Side-chain replacements in a nanobody against a divalent cation tolerance protein

The target is the divalent cation tolerance protein from Cerasicoccus.

Target sequence: MNPADPKIAIGWTTAPQREVAESIGRALVDQKLVACAQVTGPVTSIYRWQSKLCQEEEFRLILKFSANRQEAVRDALLALHPYDTPQWIVTLADSSSTDYAAWVGGG

Starting nanobody, numbered sequentially rather than by an antibody scheme: QVQLVESGGGLVQAEGSLRLSCLVSGDVSNVVYMGWYRQAPGKQREFVARIWDFGSTDYADSVRGRFTISKDNSKKTLYLQMGSLQPEDTAVYYCRLGSIVAYWGQGTQVTVSS

Co-folded model of the target and the binder:
């Protein structure tokens, strides 16, 4: 990785339908907030909410972006997302191939 | 530059109907959904209805079957047709766009008397 390039960040969220995940991903890519949006699933989400065990089918949206855009991506995701409290977790890549990192950082 | 202006609120008797409108002005890119929320006195703002860019609609359980959301893209207007209104529907109703920036209208008061 070029020392001058910002690190790659990976954002994790889910959506209630595949089309919702796709629409959010498309908006973030089109606005150049993220380099890539990947929709996968379905996944089975198992969690406790208001003292009830819940199980739902959801779709995972994975976003790749420069770490220096992390706050802007978070704010946009929260504005776009239908849930009051959506999943939003960001991890930083320890390493990546040089060309891929340059592409993500270039936008 | 983007503004959402709600209209159509007012006082109505129980079992009555109202149609809310939300006029969108300005350019908004990548609108994923348009929706209605409401806030009754002393309560948190709650979701009412949403229409997605791909055409599907969602409704809160409390309004399903009584309210219908629709949009007219040529007029840049979102609608909420509210039927069988009850006193519990009394609230300020807000229009929202789901975009990379959340946009909210100023709200329109709906009051349902018994």
């Amino acid at each position: 990785m070029n020392p001058a390039d910002p690190k790659i960040a990976i954002g994790w969220t889910t959506a209630p339908q595949r089309e919702v995940a796709e629409s959010i991903g498309r908006a973030l890519v089109d606005q150049k907030l993220v380099a890539c949006a990947q929709v996968t699933g379905p996944v089975t989400s198992i969690y406790r909410w208001q003292s009830k065990l819940c199980q739902e089918e959801e779709f995972r949206l994975i976003l790749k972006f420069s770490a220096n855009r992390q706050e802007a991506v978070r704010d946009a995701l929260l504005a776009l997302h239908p849930y009051d409290t959506p999943q939003w977790i960001v991890t930083l890549a320890d390493s990546s191939s040089t060309d891929y990192a340059a592409w993500v950082g270039g936008g | 530059q983007v503004q959402l202006v709600e209209s159509g609120g007012g006082l109505v008797q129980a079992e009555g109907s109202l149609r809310l409108s939300c006029l969108v002005s300005g350019d908004v890119s990548n609108v994923v959904y348009m929706g209605w929320y409401r806030q009754a006195p002393g309560k948190q703002r709650e979701f009412v209805a949403r229409i997605w860019d791909f055409g599907s609609t969602d409704y809160a359980d409390s309004v399903r079957g009584r309210f219908t959301i629709s949009k007219d893209n040529s007029k840049k207007t979102l609608y909420l047709q509210m039927g069988s209104l009850q006193p519990e529907d009394t609230a300020v109703y807000y229009c929202r766009l789901g975009s990379i920036v959340a946009y909210w209208g100023q709200g329109t008061q709906v009051t349902v008397s018994s």

All structures and binding effects described here are computed predictions, not measurements.

What does D53L, in the binder's CDR2, do to the starting design? It is predicted to weaken binding greatly. D53 hydrogen-bonds to target S23, whereas the leucine variant has no reliable bound structure. A bulky, nonpolar side chain probably suits this polar spot poorly. The starting design remains the current lead.

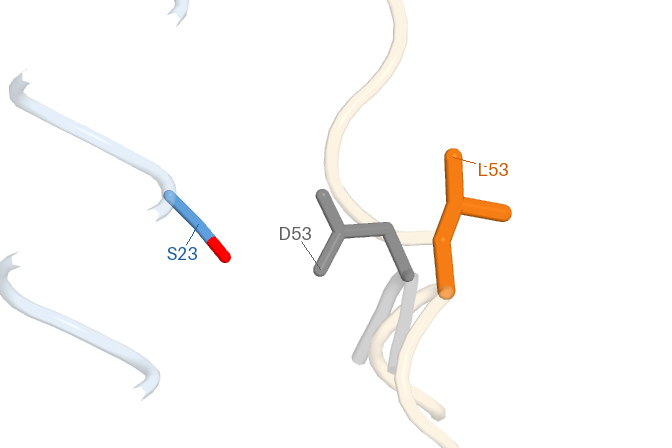
D53L beside target S23, with the old side chain in gray, the new one in orange and the target in blue. Only one of the repeated predictions is pictured each time, with dashes for its possible hydrogen bonds; the description keeps to bonds found in a majority of the models.

How does S99G in CDR3 fare? It comes out far behind in the prediction. S99 only grazes target A76, A79 and L80, so its contacts do not explain why the variant cannot be placed with confidence. Glycine may make the loop too flexible.

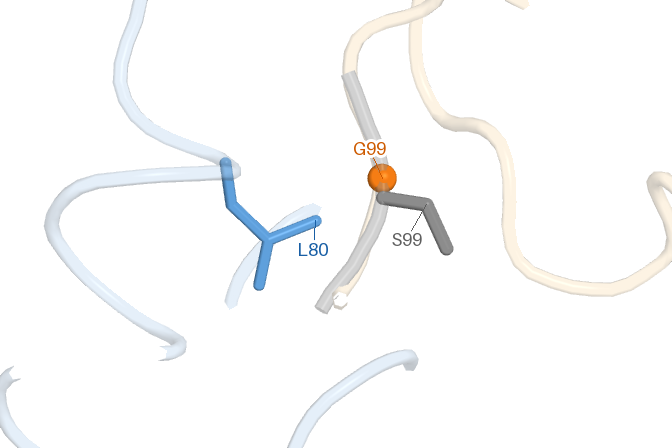
S99G near target L80.

What happens with G98P, one position earlier in the loop? The replacement is predicted to weaken binding. Glycine and proline both merely brush target A79 and L80, but binder S29 loses its hydrogen bond to target Q31. Proline restricts the backbone and may shift how the nanobody sits.

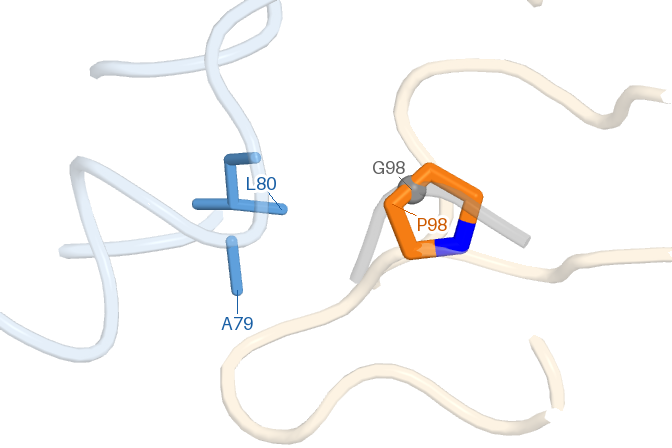
G98P with target A79 and L80.

Does I100Q in CDR3 help or hurt? This variant comes out behind in the prediction. I100 lies against target Q31, L33 and A76. Glutamine adds a hydrogen bond to Q31 but gives up L33, and binder N30 loses its own bond to Q31. This partly hydrophobic patch seems to prefer a nonpolar partner.

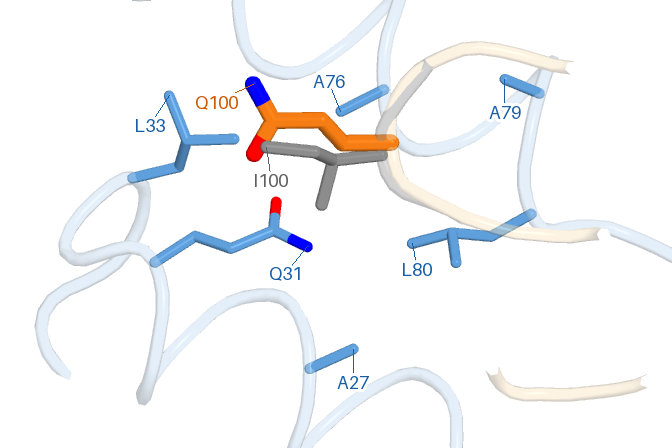
I100Q among target residues including Q31, L33 and A76.

What is the effect of Y33H in CDR1? It is predicted to strengthen binding, and the variant becomes the current lead. Tyrosine makes only glancing contact with target A79, L80 and H81, while histidine hydrogen-bonds to the backbone of L80. The smaller side chain may fit more easily where the target's helix gives way to a loop.

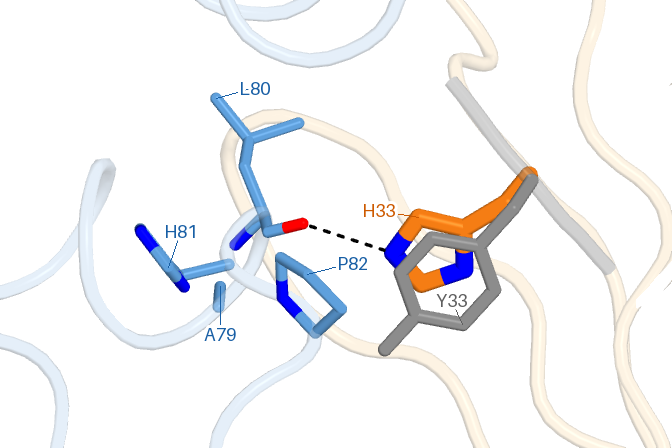
Y33H with target A79, L80, H81 and P82.

With H33 in place, how does D53N in CDR2 compare? It falls behind the current lead in the prediction. Asparagine resembles aspartate without the charge, but here it does not keep the hydrogen bond to target S23. Binder R50 gains a bond to the backbone of target P82, while binder N30 loses its bond to target D30 and its packing against A27 and Q31. The cost may lie in that loosening of CDR1.

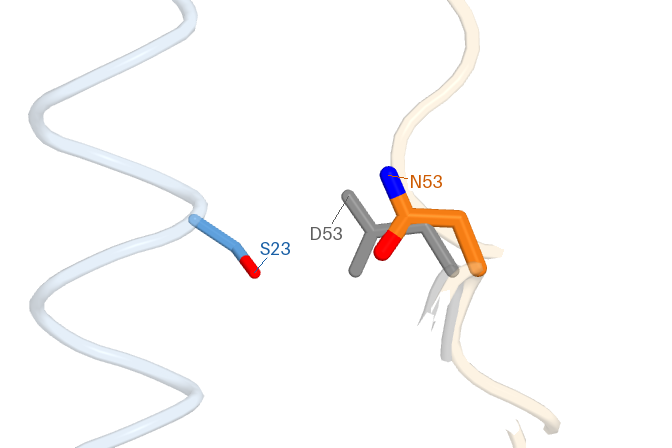
D53N beside target S23.

What follows from I100K in CDR3? Binding is predicted to weaken sharply. The contacts of isoleucine with target Q31, L33 and A76 give way to a complex too uncertain to interpret. Taken with I100Q, this suggests that polarity is unwelcome here and a positive charge more so, as burying a charge means stripping away its water.

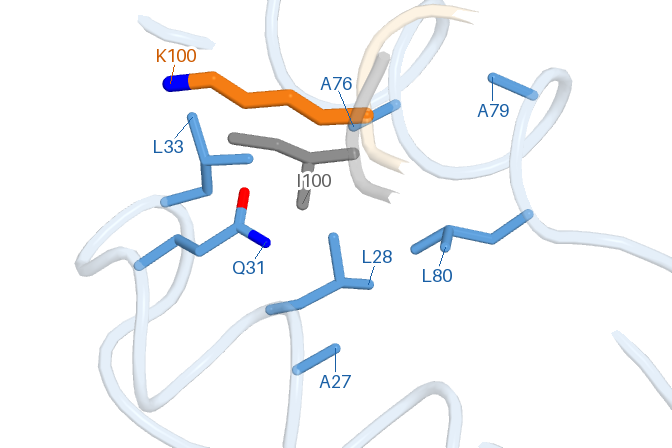
I100K among target residues including Q31, L33, A76 and L80.

How does the design respond to S29R in CDR1? Predicted binding is about the same, and the current lead keeps serine. A hydrogen bond to target Q31 is exchanged for a salt bridge with target D30. The two polar interactions appear to be of similar worth.

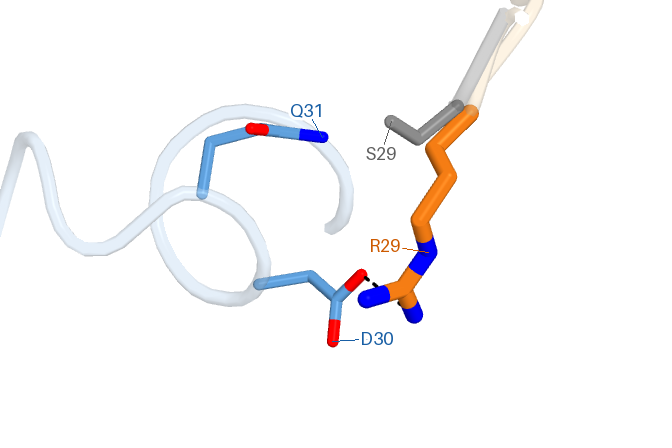
S29R with target D30 and Q31.

What about N30W+W52V, which alters CDR1 and CDR2 together? The pair comes out far behind in the prediction, with no dependable binding arrangement. In the current lead, N30 rests against target A27, D30 and Q31 and hydrogen-bonds to the last two, while W52 covers target V20 and P82. Tryptophan could crowd the first site and valine could underfill the second, but their effects cannot be separated.

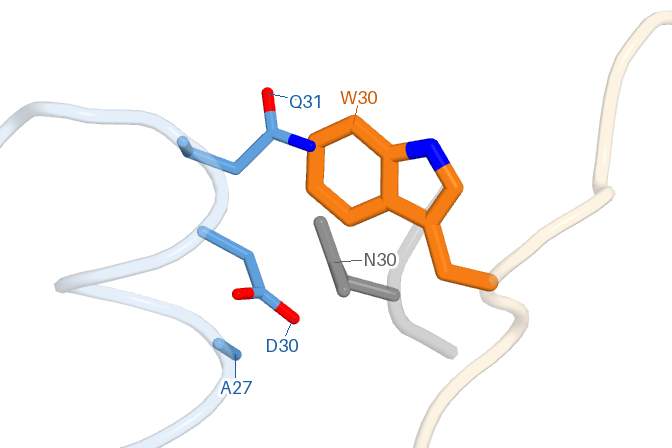
N30W, with the variant laid onto the earlier design's pose, beside target A27, D30 and Q31.

Where does R96Y+S99G, both in CDR3, stand? It is predicted to weaken binding greatly. R96 donates a hydrogen bond to the backbone of target A79, S99 makes only light contact, and the variant has no trustworthy placement. Since S99G alone is already very costly in the starting design, this says little about tyrosine at position 96.

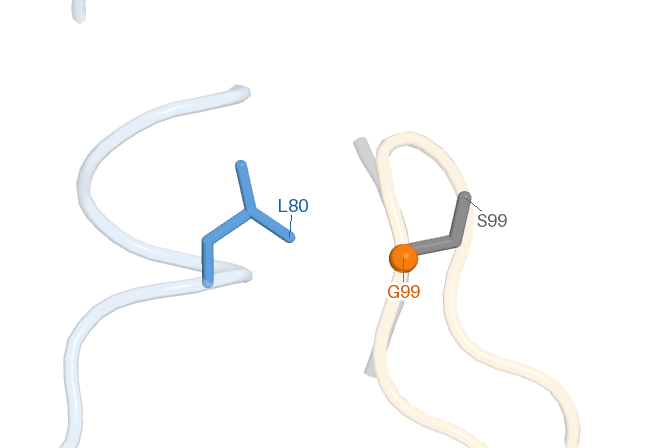
The S99G replacement of R96Y+S99G, near target L80.

What does F54G in CDR2 do? The prediction puts it far behind the current lead. The phenylalanine ring lies against target E19 and V20, and with glycine no convincing complex emerges. Lost packing surface and a more flexible loop could both contribute.

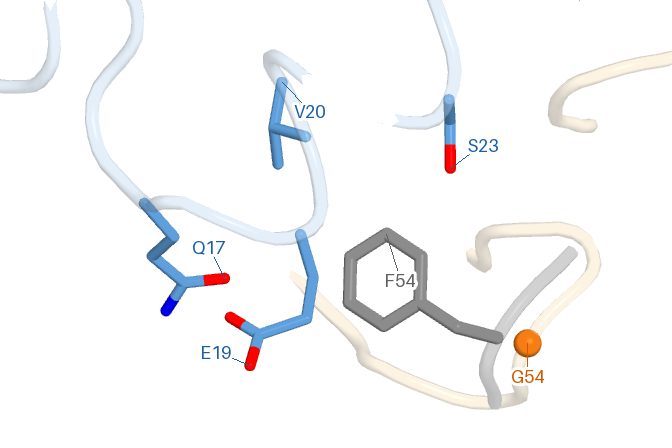
F54G with target Q17, E19, V20 and S23.

How does W52Y+I100V, spanning CDR2 and CDR3, turn out? It comes out ahead in the prediction, and both replacements join H33 in the current lead. Y52 keeps the contacts of tryptophan with target V20 and P82, and V100 keeps target Q31, L33 and A76 while adding L80. Elsewhere, binder V32 regains contact with target I24, binder R50 hydrogen-bonds to the backbone of target P82, and binder S99 forms a backbone-to-backbone hydrogen bond with target L80. Smaller side chains of the same chemical kind may let the surfaces settle closer, though neither replacement can be credited alone.

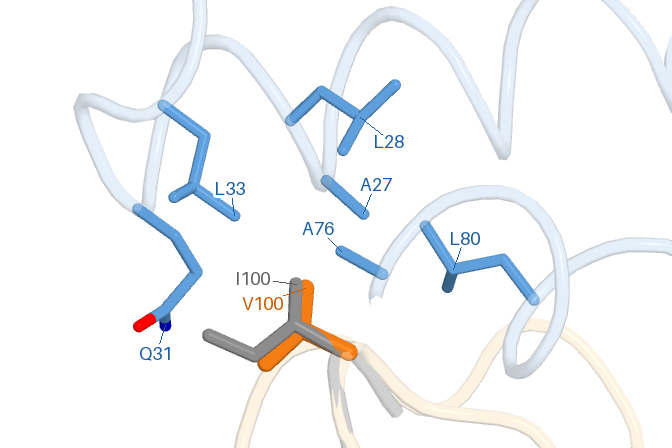
The I100V replacement of W52Y+I100V, among target residues including Q31, L33, A76 and L80.

What comes of H33F in CDR1? It is predicted to strengthen binding and is carried forward. The hydrogen bond from histidine to the backbone of target L80 disappears, and binder V100 loses contact with target L33, but phenylalanine packs against target H81 and P82. A nonpolar ring against these two cyclic side chains seems worth more than the bond. The original tyrosine may have been hindered by its extra hydroxyl group.

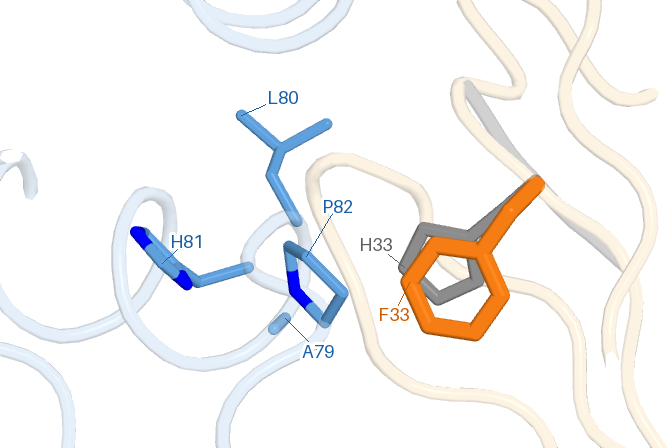
H33F with target A79, L80, H81 and P82.

How does D53N fare alongside F33, Y52 and V100? This time it is roughly level in the prediction, and the current lead keeps aspartate. Asparagine now preserves the hydrogen bond to target S23. The negative charge appears dispensable in this setting, which shows how the effect of a replacement can depend on the rest of the binder.

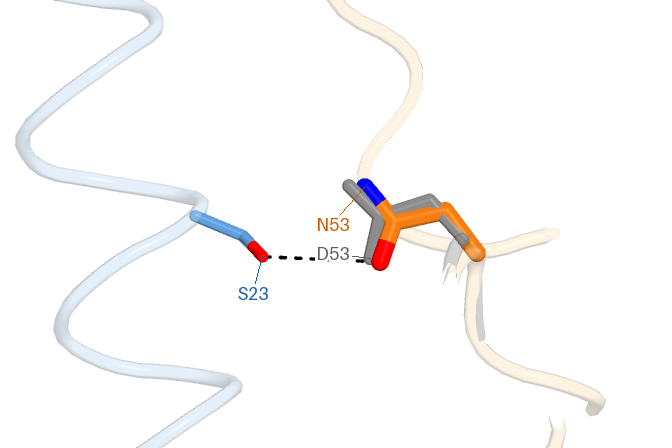
D53N and target S23.

Does S99K in CDR3 help or hurt? It is predicted to weaken binding. The backbone hydrogen bond to target L80 survives, but binder S29 and N30 both lose their bonds to target Q31. The long, charged side chain may disturb the fit of neighbouring CDR1.

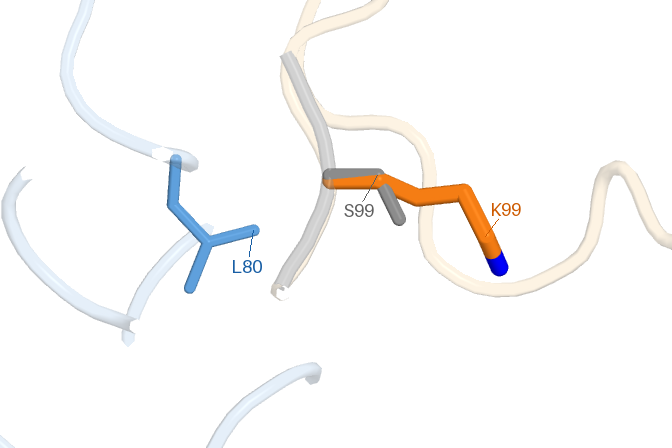
S99K near target L80.

What is the result of R50K in CDR2? The variant comes out behind in the prediction. Both residues are positively charged, lie against target P82 and hydrogen-bond to its backbone, so the contacts do not explain the difference.

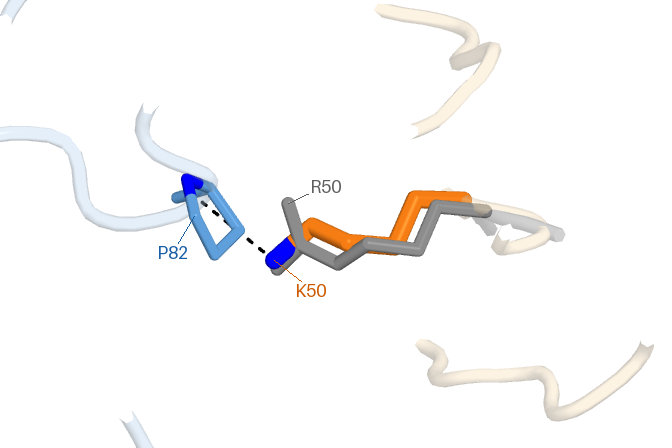
R50K beside target P82.

What does D53T do in the same loop? Predicted binding is essentially unchanged, and D53 stays. Threonine scarcely reaches target S23, so that hydrogen bond appears inessential in the current lead. Being small and polar may matter more here than making one particular bond.

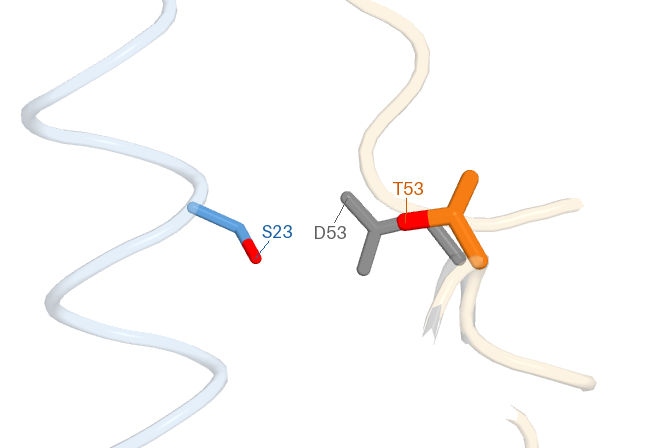
D53T beside target S23.

How does F54L in CDR2 compare with the current lead? It is predicted to weaken binding. F54 now spans target Q17, E19 and V20, whereas leucine reaches only E19. The hydrogen bonds from binder S29 to target Q31 and from binder D53 to target S23 also go, as does the packing of binder N30 against target D30. Together with F54G, this suggests that the site needs the breadth of a ring.

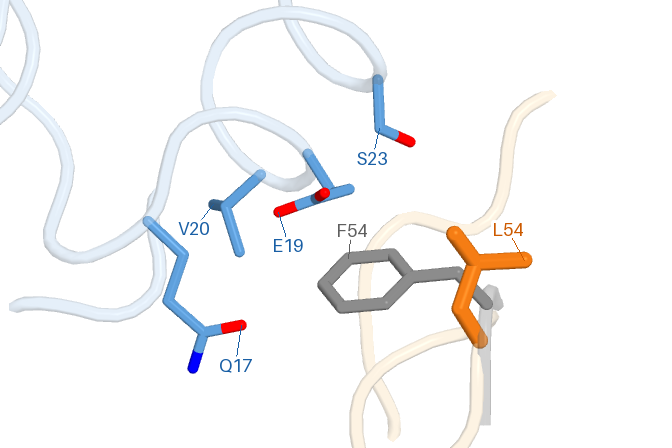
F54L with target Q17, E19, V20 and S23.

The best design overall is Y33F+W52Y+I100V. It comes out far ahead of the starting nanobody in the prediction, and its interface is modelled with confidence.

Final sequence: QVQLVESGGGLVQAEGSLRLSCLVSGDVSNVVFMGWYRQAPGKQREFVARIYDFGSTDYADSVRGRFTISKDNSKKTLYLQMGSLQPEDTAVYYCRLGSVVAYWGQGTQVTVSS

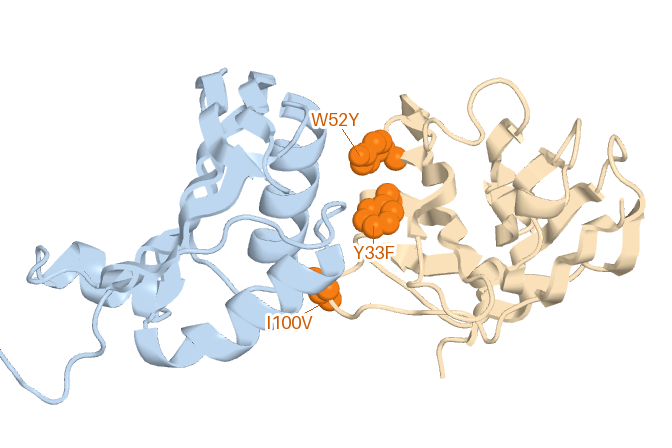
The whole final complex, with the target in pale blue, the binder in pale orange and the side chains that differ from the start as orange spheres.

Against this target, the predictions favor aromatic and compact nonpolar side chains at the packing sites. Binder F33 meets target H81 and P82, binder Y52 meets target V20 and P82, and binder F54 covers target Q17, E19 and V20. Against the helices, binder V100 fits target Q31, A76 and L80, although its advantage is seen only together with Y52. Binder V32 and A102 add further packing and are never varied.

The favored design also keeps a set of polar contacts. Binder S29 and N30 engage target Q31, with N30 also bonding to target D30, while binder R50, R96 and S99 bond to the target backbone at P82, A79 and L80 respectively. The predictions prefer arginine to lysine at binder position 50, and serine to glycine or lysine at 99. Position 29 tolerates arginine, and in the final setting position 53 accepts aspartate, asparagine or threonine.

The predictions disfavor glutamine or lysine at binder position 100, leucine at 53, proline at 98 and removal of the ring at 54. They also argue against judging a replacement by one new hydrogen bond, since several variants that fall behind lose contacts between CDR1 and target D30 or Q31 even though the change lies in another loop.